The binder covers a surface built from two helices, a strand and the neighbouring loops, where hydrophobic side chains mingle with charged ones. This surface belongs to putative carboxylesterase 12 from Mesangiospermae, possibly just one domain of it, and the binder is a nanobody of 121 residues.

Target sequence: MVCQKKLVDEVSGWLRIFDDGSVDRTWTGPPEVKFMAESVPPHEDFLDGVATRDVVADPNSGLKVRIYLPEKKADSSYDKMPVVIHFHGGGFCISRADWYMYYSTYAKLAASAGAIVVSVYLRLAPEHRLPAPCHDGYAALLWLRSLARGDSHEEWLNSHADFTRVFLIGDSSGGNIVHQVASMAGDAD

Starting nanobody: EVQLVESGGGTVQPGGSLRLSCEVSGTSISTAIVGWDRQAPGKQRELVATISSSGSITYADSVKGRFAISRDKDKNTVYLEMNNLKPEDTAVYYCDVFERISYNGFRLGSWGQGTQVTVSS

Predicted structure:
């Protein structure tokens, strides 16, 4: 039997949308950059100064995050670390938090800055149109608030996070989410 | 040293109204995301309403059209007007203030005791 669906839109091969409403994100780019879009499994052992895990932060919404926990240096185990919430790019329609390009960057950031990174698995268009990823950004901040208040628990964050220093970062469309969650565009700088 | 004092809770019959207040000190609500959440017995905490620093408002579907969030920047106070109250609105209501320490930075970890709202037939 031959598939009859037709391509009706695409984002440079990364996202293909067909006339039956289905989507395809299976292409990981041309060979020379394919490794950048490969998913990196979480690892709870420290590798190159960082451990990672995936958690479902809010079971009701299904909000999912990847946590990067830096390995503490000797005699610094009592210092709590700031938290950085990361929103990936991809125009609200492609990418994933577990792609190698984000893993390599944010594992290094966590280890070098001594900060816990919380990278959000954003909901994507067209399945989840705007403002869904902005709601994911706000939900991540509310989740961290719930950990700080004792209404929820996550072992790494509750043991190691300084909830008085929480920062939002993102690039491209992720930067738009930072802007929306931080509220006013005019408050920048 | 942010302090949050919720008040205005009480017991009302179904269809009644209440106005909750949250007096904030130690930070300005003009530059913060402020809101209300609630927790019913045996349930997880859920968002009720928010107002952004720009004035954009969001409501949970379960309260839309019945509740109204507002703020008074001069009094540094956040309000929740609750109308046509139902037994399922029974919960402890908490004020949420996300204190901004920079453009993209927040201090989390301040909270009040909440205020009890009971809707009983």
């Amino acid at each position: 039997m031959v598939c009859q669906k037709k391509l009706v839109d695409e984002v440079s091969g990364w996202l293909r949308i067909f006339d039956d409403g289905s989507v395809d994100r299976t292409w990981t780019g041309p060979p020379e950059v394919k490794f950048m879009a490969e998913s990196v499994p979480p690892h709870e052992d420290f590798l190159d100064g960082v451990a990672t895990r995936d958690v479902v932060a809010d079971p009701n919404s299904g909000l999912k995050v990847r946590i990067y926990l830096p390995e503490k240096k000797a005699d610094s185990s009592y210092d709590k670390m700031p938290v950085v919430i990361h929103f990936h790019g991809g125009g609200f329609c492609i990418s994933r938090a577990d792609w190698y390009m984000y893993y390599s960057t944010y594992a290094k950031l966590a280890a070098s800055a001594g900060a816990i990174v919380v990278s959000v698995y954003l909901r994507l268009a067209p399945e989840h149109r705007l403002p869904a990823p902005c709601h994911d950004g706000y939900a991540a901040l509310l989740w961290l608030r719930s950990l700080a208040r004792g209404d929820s628990h996550e072992e790494w964050l509750n043991s190691h996070a300084d909830f008085t220093r929480v920062f939002l970062i993102g690039d491209s469309s992720g930067g738009n989410i930072v802007h929306q969650v931080a509220s006013m565009a005019g408050d920048a700088d | 040293e942010v302090q949050l004092v919720e008040s205005g809770g009480g017991t009302v019959q179904p269809g009644g109204s209440l106005r909750l207040s949250c007096e904030v000190s130690g930070t300005s609500i003009s530059t913060a995301i402020v809101g209300w959440d609630r927790q019913a017995p045996g349930k997880q905490r859920e968002l009720v309403a928010t107002i952004s620093s720009s004035g954009s408002i969001t409501y949970a579907d379960s309260v839309k059209g019945r509740f109204a969030i507002s703020r008074d920047k001069d009094k540094n106070t956040v309000y929740l007007e609750m109308n046509n109250l139902k037994p399922e609105d029974t919960a402890v209501y908490y004020c949420d203030v996300f204190e901004r320490i920079s453009y993209n930075g927040f201090r989390l970890g301040s909270w009040g005791q909440g205020t009890q709202v009971t809707v009983s037939s």

All structures and outcomes here are computed predictions, untested by experiment. Numbering is sequential along each chain and follows no antibody scheme. Below, residues numbered up to 121 are the binder's and higher ones are the target's. Each candidate is built on, and compared with, the best design so far, called the incumbent.

With I101L and L108E, both in CDR3, affinity for the target will probably decrease. In the starting design, I101 rests on the target's F167, while L108 nestles among L141, L144, R145, F163 and V166. The candidate cannot be placed reliably, so its contacts are unknown. A plausible problem is that glutamate brings a charge into a mostly oily pocket. The starting design remains the incumbent.

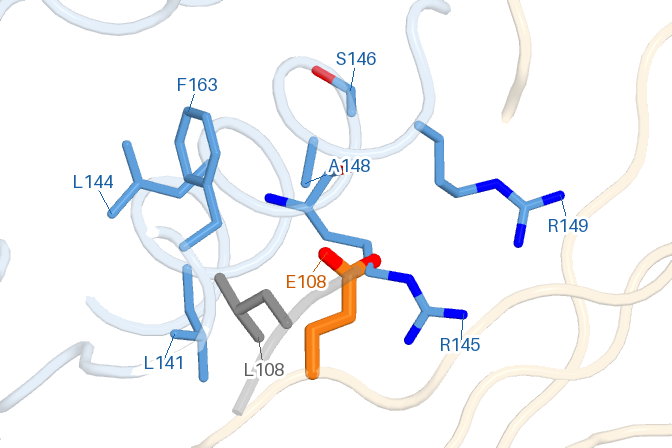
L108E overlaid on the earlier design's pose near L141, L144, R145 and F163, with the old side chain gray, the new one orange and target residues blue. Here and below, any dashes link polar atoms that lie close in one sampled model; the text counts only contacts that most of the models share.

The next mutant carries S53G in CDR2 and F98I in CDR3, and its predicted binding is greatly enhanced. S53 only grazed the target around M184, whereas G53 forms a backbone hydrogen bond with A185. I98 keeps the phenylalanine's contacts with L141 and R145 but gives up L142, and framework D37 gains a salt bridge to R149. Smaller side chains may let the binder settle closer, though the credit cannot be divided. Both mutations enter the incumbent.

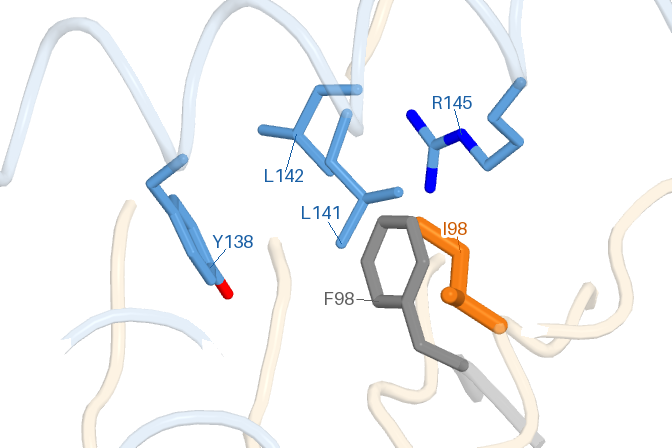
F98I beside the target's Y138, L141, L142 and R145.

For predicted binding, S30I in CDR1 with S52Y in CDR2 is inconsequential. Position 30 skims A185 through D187 as either residue. At 52, serine's hydrogen bond to the M184 backbone gives way to a ring lying against that methionine, perhaps an even trade. The incumbent is unchanged.

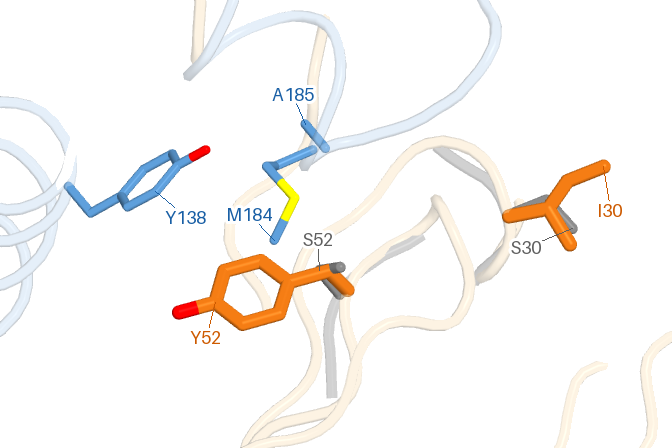
S52Y near Y138, M184 and A185, in the candidate that also carries S30I.

If you make I33V in CDR1 and N104D in CDR3, modelled binding goes down. The shorter valine still reaches A185 but loses Y138. D104 retains the backbone pairing with the target's L168, yet loses asparagine's additional hydrogen bond and packing there. An amide side chain can donate a hydrogen bond and a carboxylate cannot, which may explain part of the drop. Neither mutation is kept.

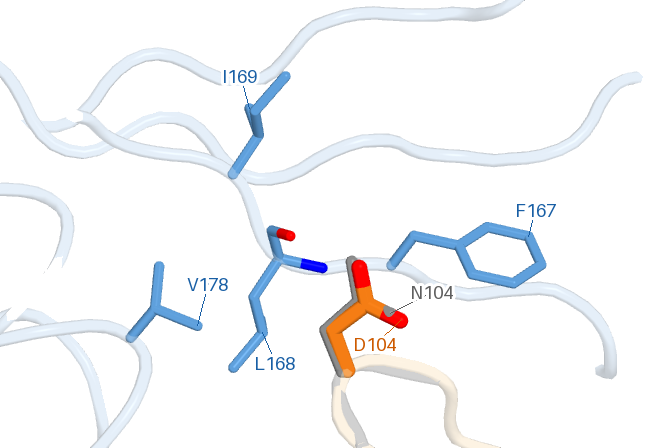
N104D next to F167, L168, I169 and V178.

Incorporating I98F and F106Y in CDR3 is expected to reduce affinity sharply. The restored F98 touches L142 and R145 but misses L141. Y106 holds on to L168 and the backbone bond with V166, but exchanges L141, A182 and A185 for V181. Its hydroxyl may be unwelcome in this nonpolar groove, although the bulkier residue at 98 could also be responsible. The incumbent stands.

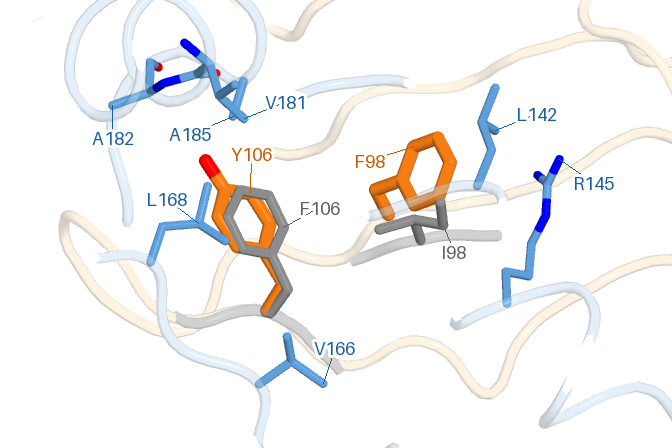
F106Y and I98F among L142, R145, V166, L168 and V181.

With Y103K, N104D and F106L, all in CDR3, engagement with the target likely fades. Position 103 is peripheral before and after. D104 again forfeits the extra hydrogen bond to L168, and L106 keeps L141 and L168 but no longer reaches A182 or A185. Two setbacks now involve N104D, which casts suspicion on it without isolating it. All three are discarded.

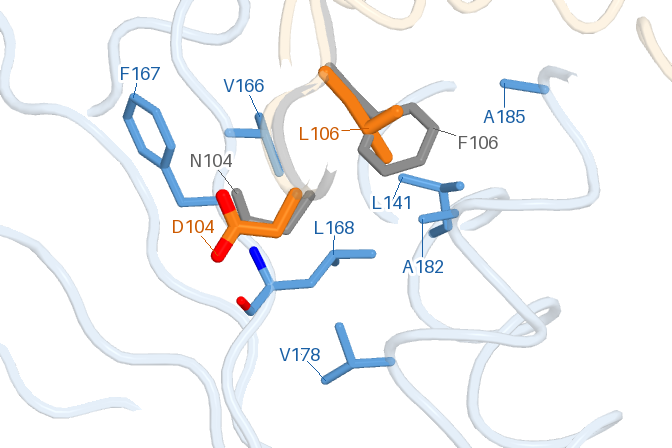
F106L and N104D with L141, V166, L168, A182 and A185.

Given S52L in CDR2 and R107H in CDR3, affinity will probably increase. Leucine replaces the hydrogen bond to M184 with nonpolar contact, a natural match for methionine. Around it, I33 also comes to touch M184, and the backbone bond of G53 shifts from A185 to M184. H107 lies against T164 just as arginine did, so the visible gains center on M184, though histidine may contribute. This candidate becomes the incumbent.

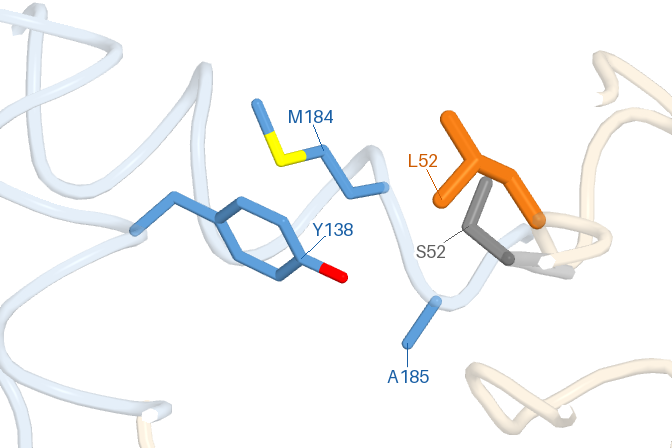
S52L beside Y138, M184 and A185.

In the mutant with S102N and L108I in CDR3, computed binding is diminished. Position 102 stays on the fringe, brushing A188 instead of F167. I108 touches the same pocket residues as leucine and keeps the backbone bond to F163. The contacts do not explain the loss, although isoleucine branches closer to the backbone and might fit less comfortably. The incumbent stays.

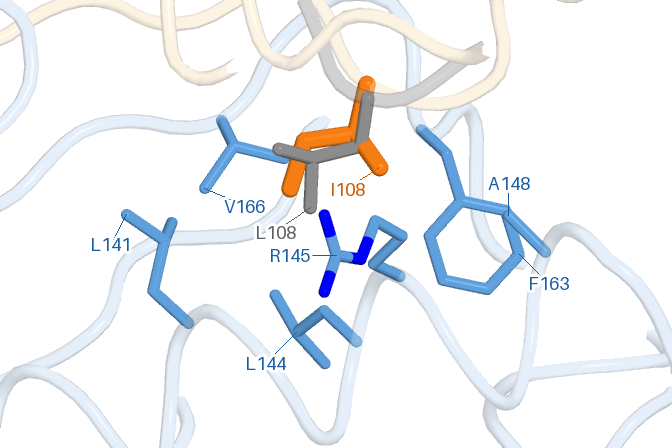
L108I amid L141, L144, R145, F163 and V166.

Combining T31P in CDR1, T50L in CDR2 and D96W in CDR3 is predicted to be very harmful to binding. No dependable pose emerges. In the incumbent, both threonines make only glancing contact, but D96 forms salt bridges with the target's R145 and R149. Tryptophan cannot supply that charge, and proline might also distort CDR1. None is carried forward.

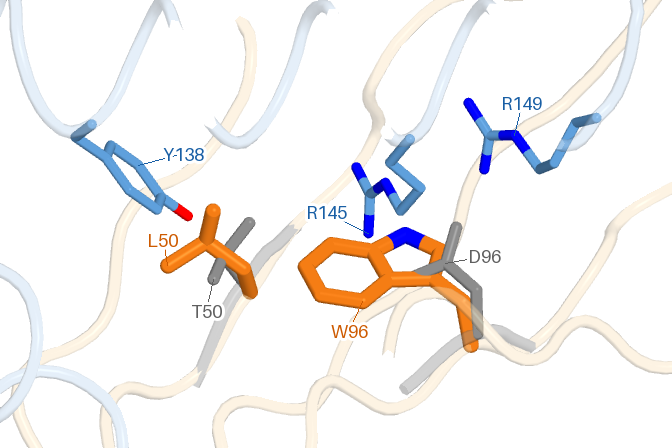
D96W and T50L overlaid on the earlier design's pose, with Y138, R145 and R149.

Make T50S in CDR2 and I98V in CDR3, and predicted binding goes down steeply. Each mutation removes just a methyl group. S50 loses threonine's faint touch on Y138, V98 still meets R145, and I33 slips off M184. Looser packing is a possible cause, but such modest changes hardly account for so large a fall. The incumbent keeps T50 and I98.

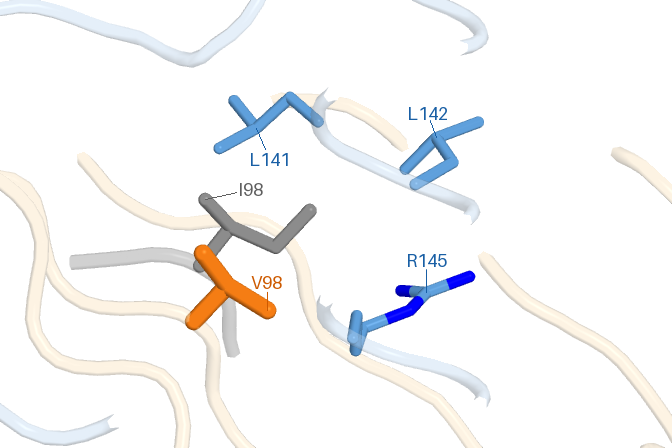
I98V near L141, L142 and R145.

Introducing A32V in CDR1 with L52I and G53N in CDR2 should reduce affinity, according to the prediction. V32 preserves the backbone bond to A185, I52 still touches M184, and N53 keeps its backbone bond to M184 while adding contact with G186. No lost contact explains the result. Added bulk or branching may be awkward where the two backbones run so close. The candidate is set aside.

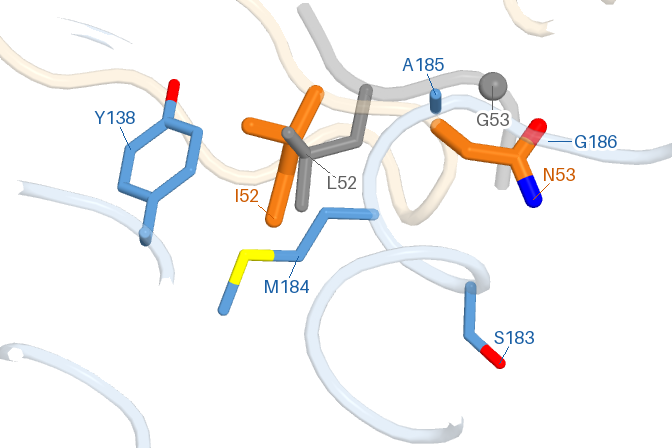
G53N and L52I near Y138, M184, A185 and G186.

The variant with G53K in CDR2 and Y103R in CDR3 likely engages the target far more weakly. K53 retains the M184 backbone bond, leans on G186 and D187, and even forms a salt bridge with D187. R103 remains marginal, like the tyrosine, but its neighbour N104 loses its side-chain hydrogen bond and packing with L168. An exposed salt bridge often earns little because water competes for both charges, and this one does not rescue the candidate, which is dropped.

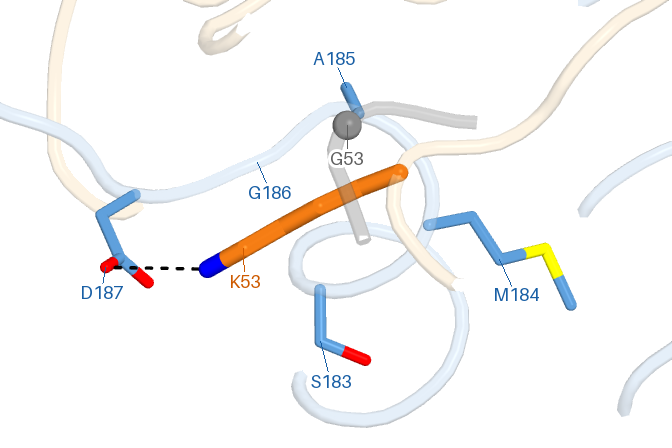
G53K beside M184, G186 and D187.

With G53Y in CDR2 plus H107A and L108M in CDR3, affinity will probably decrease a great deal. Y53 spreads over S183 through G186 but loses the backbone bond to M184, while A32 loses its bond to A185 and I33 leaves M184. A107 still touches T164, and M108 keeps leucine's contacts while adding A148. The pattern suggests that the large ring pries CDR1 and CDR2 away from the helix end. The incumbent holds.

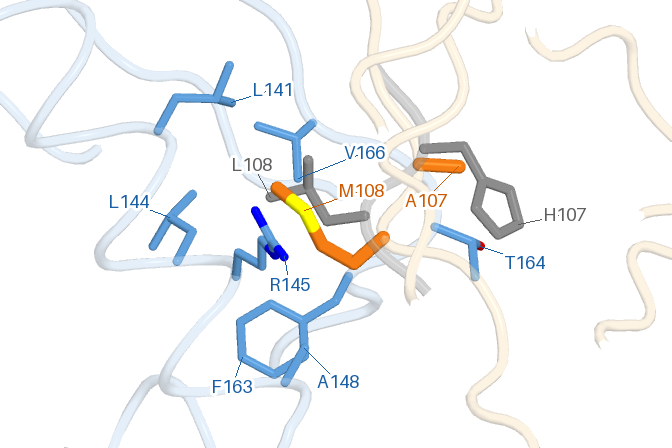
L108M and H107A with L141, L144, A148, F163, T164 and V166.

The mutant bearing A32W in CDR1 and D96W in CDR3 shows greatly diminished binding in the model. W32 merely brushes A185, where alanine made a backbone hydrogen bond. W96 lies against R145 but gives up the salt bridges to R145 and R149, and a new bridge from D37 to R145 is apparently too little compensation. Both tryptophans displace polar interactions, so either could be at fault, and neither is retained.

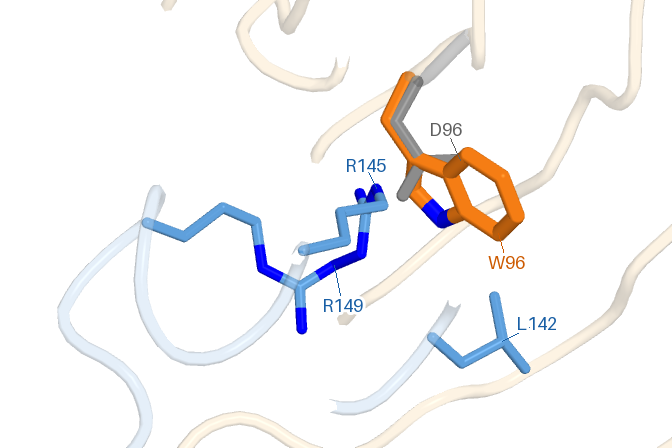
D96W beside L142, R145 and R149.

For expected binding, T31A in CDR1 with Y103S in CDR3 makes little difference. Both positions only skim the target before and after, 31 near A185 and D187, and 103 near A182 and A188. Although I33 loses Y138 and N104 loses its packing on L168, smaller residues seem tolerated at these edges. The incumbent remains.

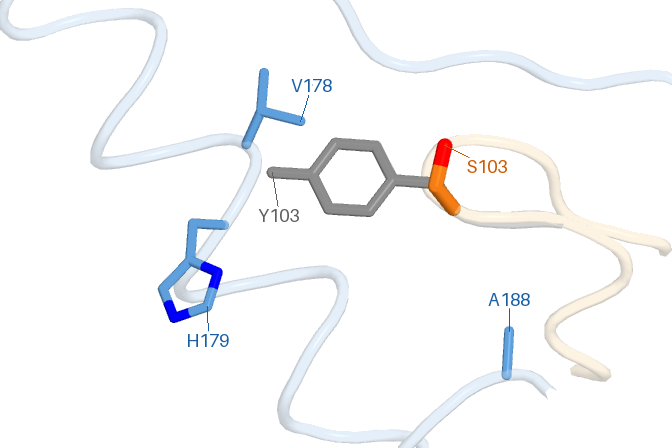
Y103S near V178, H179 and A188.

If you make L52F in CDR2 with G105V and G109R in CDR3, predicted binding goes up. F52 keeps M184 and extends to Y138. The two glycines had little contact, but V105 now rests on F167, and R109 lies along F163 and T164 while hydrogen bonding to the A148 backbone. Y103 also gains a hydrogen bond to H179, though L108 loses its packing on F163. Each new side chain seems to fill available space, so no single one can claim the gain. All three join the incumbent.

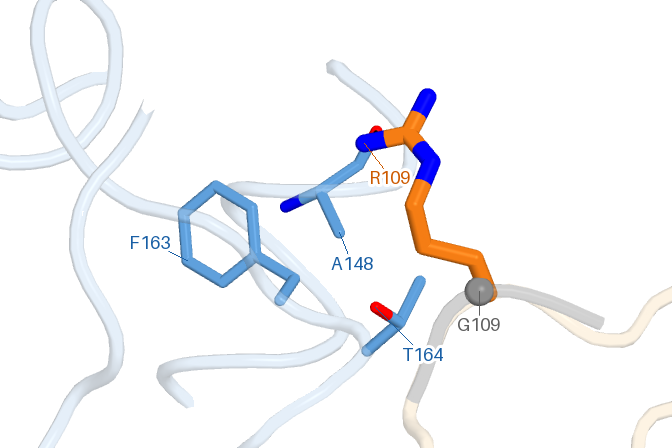
G109R with A148, F163 and T164.

This incumbent is the best design overall. It carries S52F, S53G, F98I, G105V, R107H and G109R, has a confidently modelled interface, and is predicted to bind far better than the start.

Final nanobody: EVQLVESGGGTVQPGGSLRLSCEVSGTSISTAIVGWDRQAPGKQRELVATIFGSGSITYADSVKGRFAISRDKDKNTVYLEMNNLKPEDTAVYYCDVIERISYNVFHLRSWGQGTQVTVSS

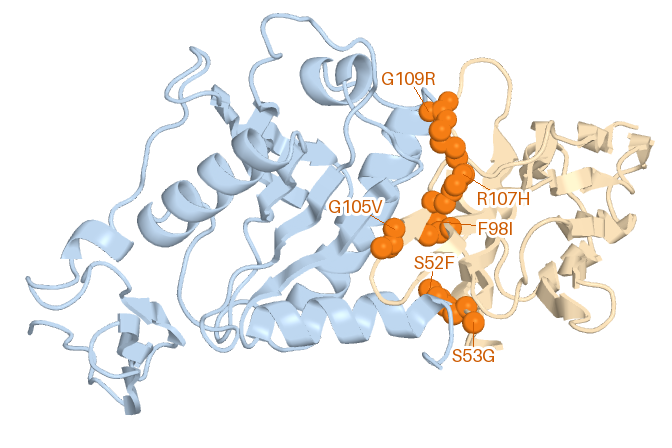
The whole final complex, with the target pale blue, the binder pale orange and side chains that differ from the start as orange spheres.

The predictions favor a CDR3 that pairs its backbone with the target's F163, V166 and L168 and fills the adjacent hydrophobic groove. That means an amide at binder position 104, phenylalanine at 106, leucine at 108 and isoleucine at 98. They also favor aspartate at 96 facing R145 and R149, supported by D37. Around M184 and A185, the preferred combination is alanine at 32, isoleucine at 33, leucine or phenylalanine at 52, and glycine at 53, which appears to let the backbones meet. Valine at 105 and arginine at 109 extend the contact, while positions 30, 31 and 103 tolerate some change.

Since every mutation was tested in company, these preferences are inferences. The predictions argue against bulk at 32 and 53, tryptophan at 96, an acid at 104 or 108, a positive charge at 103, and even conservative-looking replacements for I98, F106 or L108.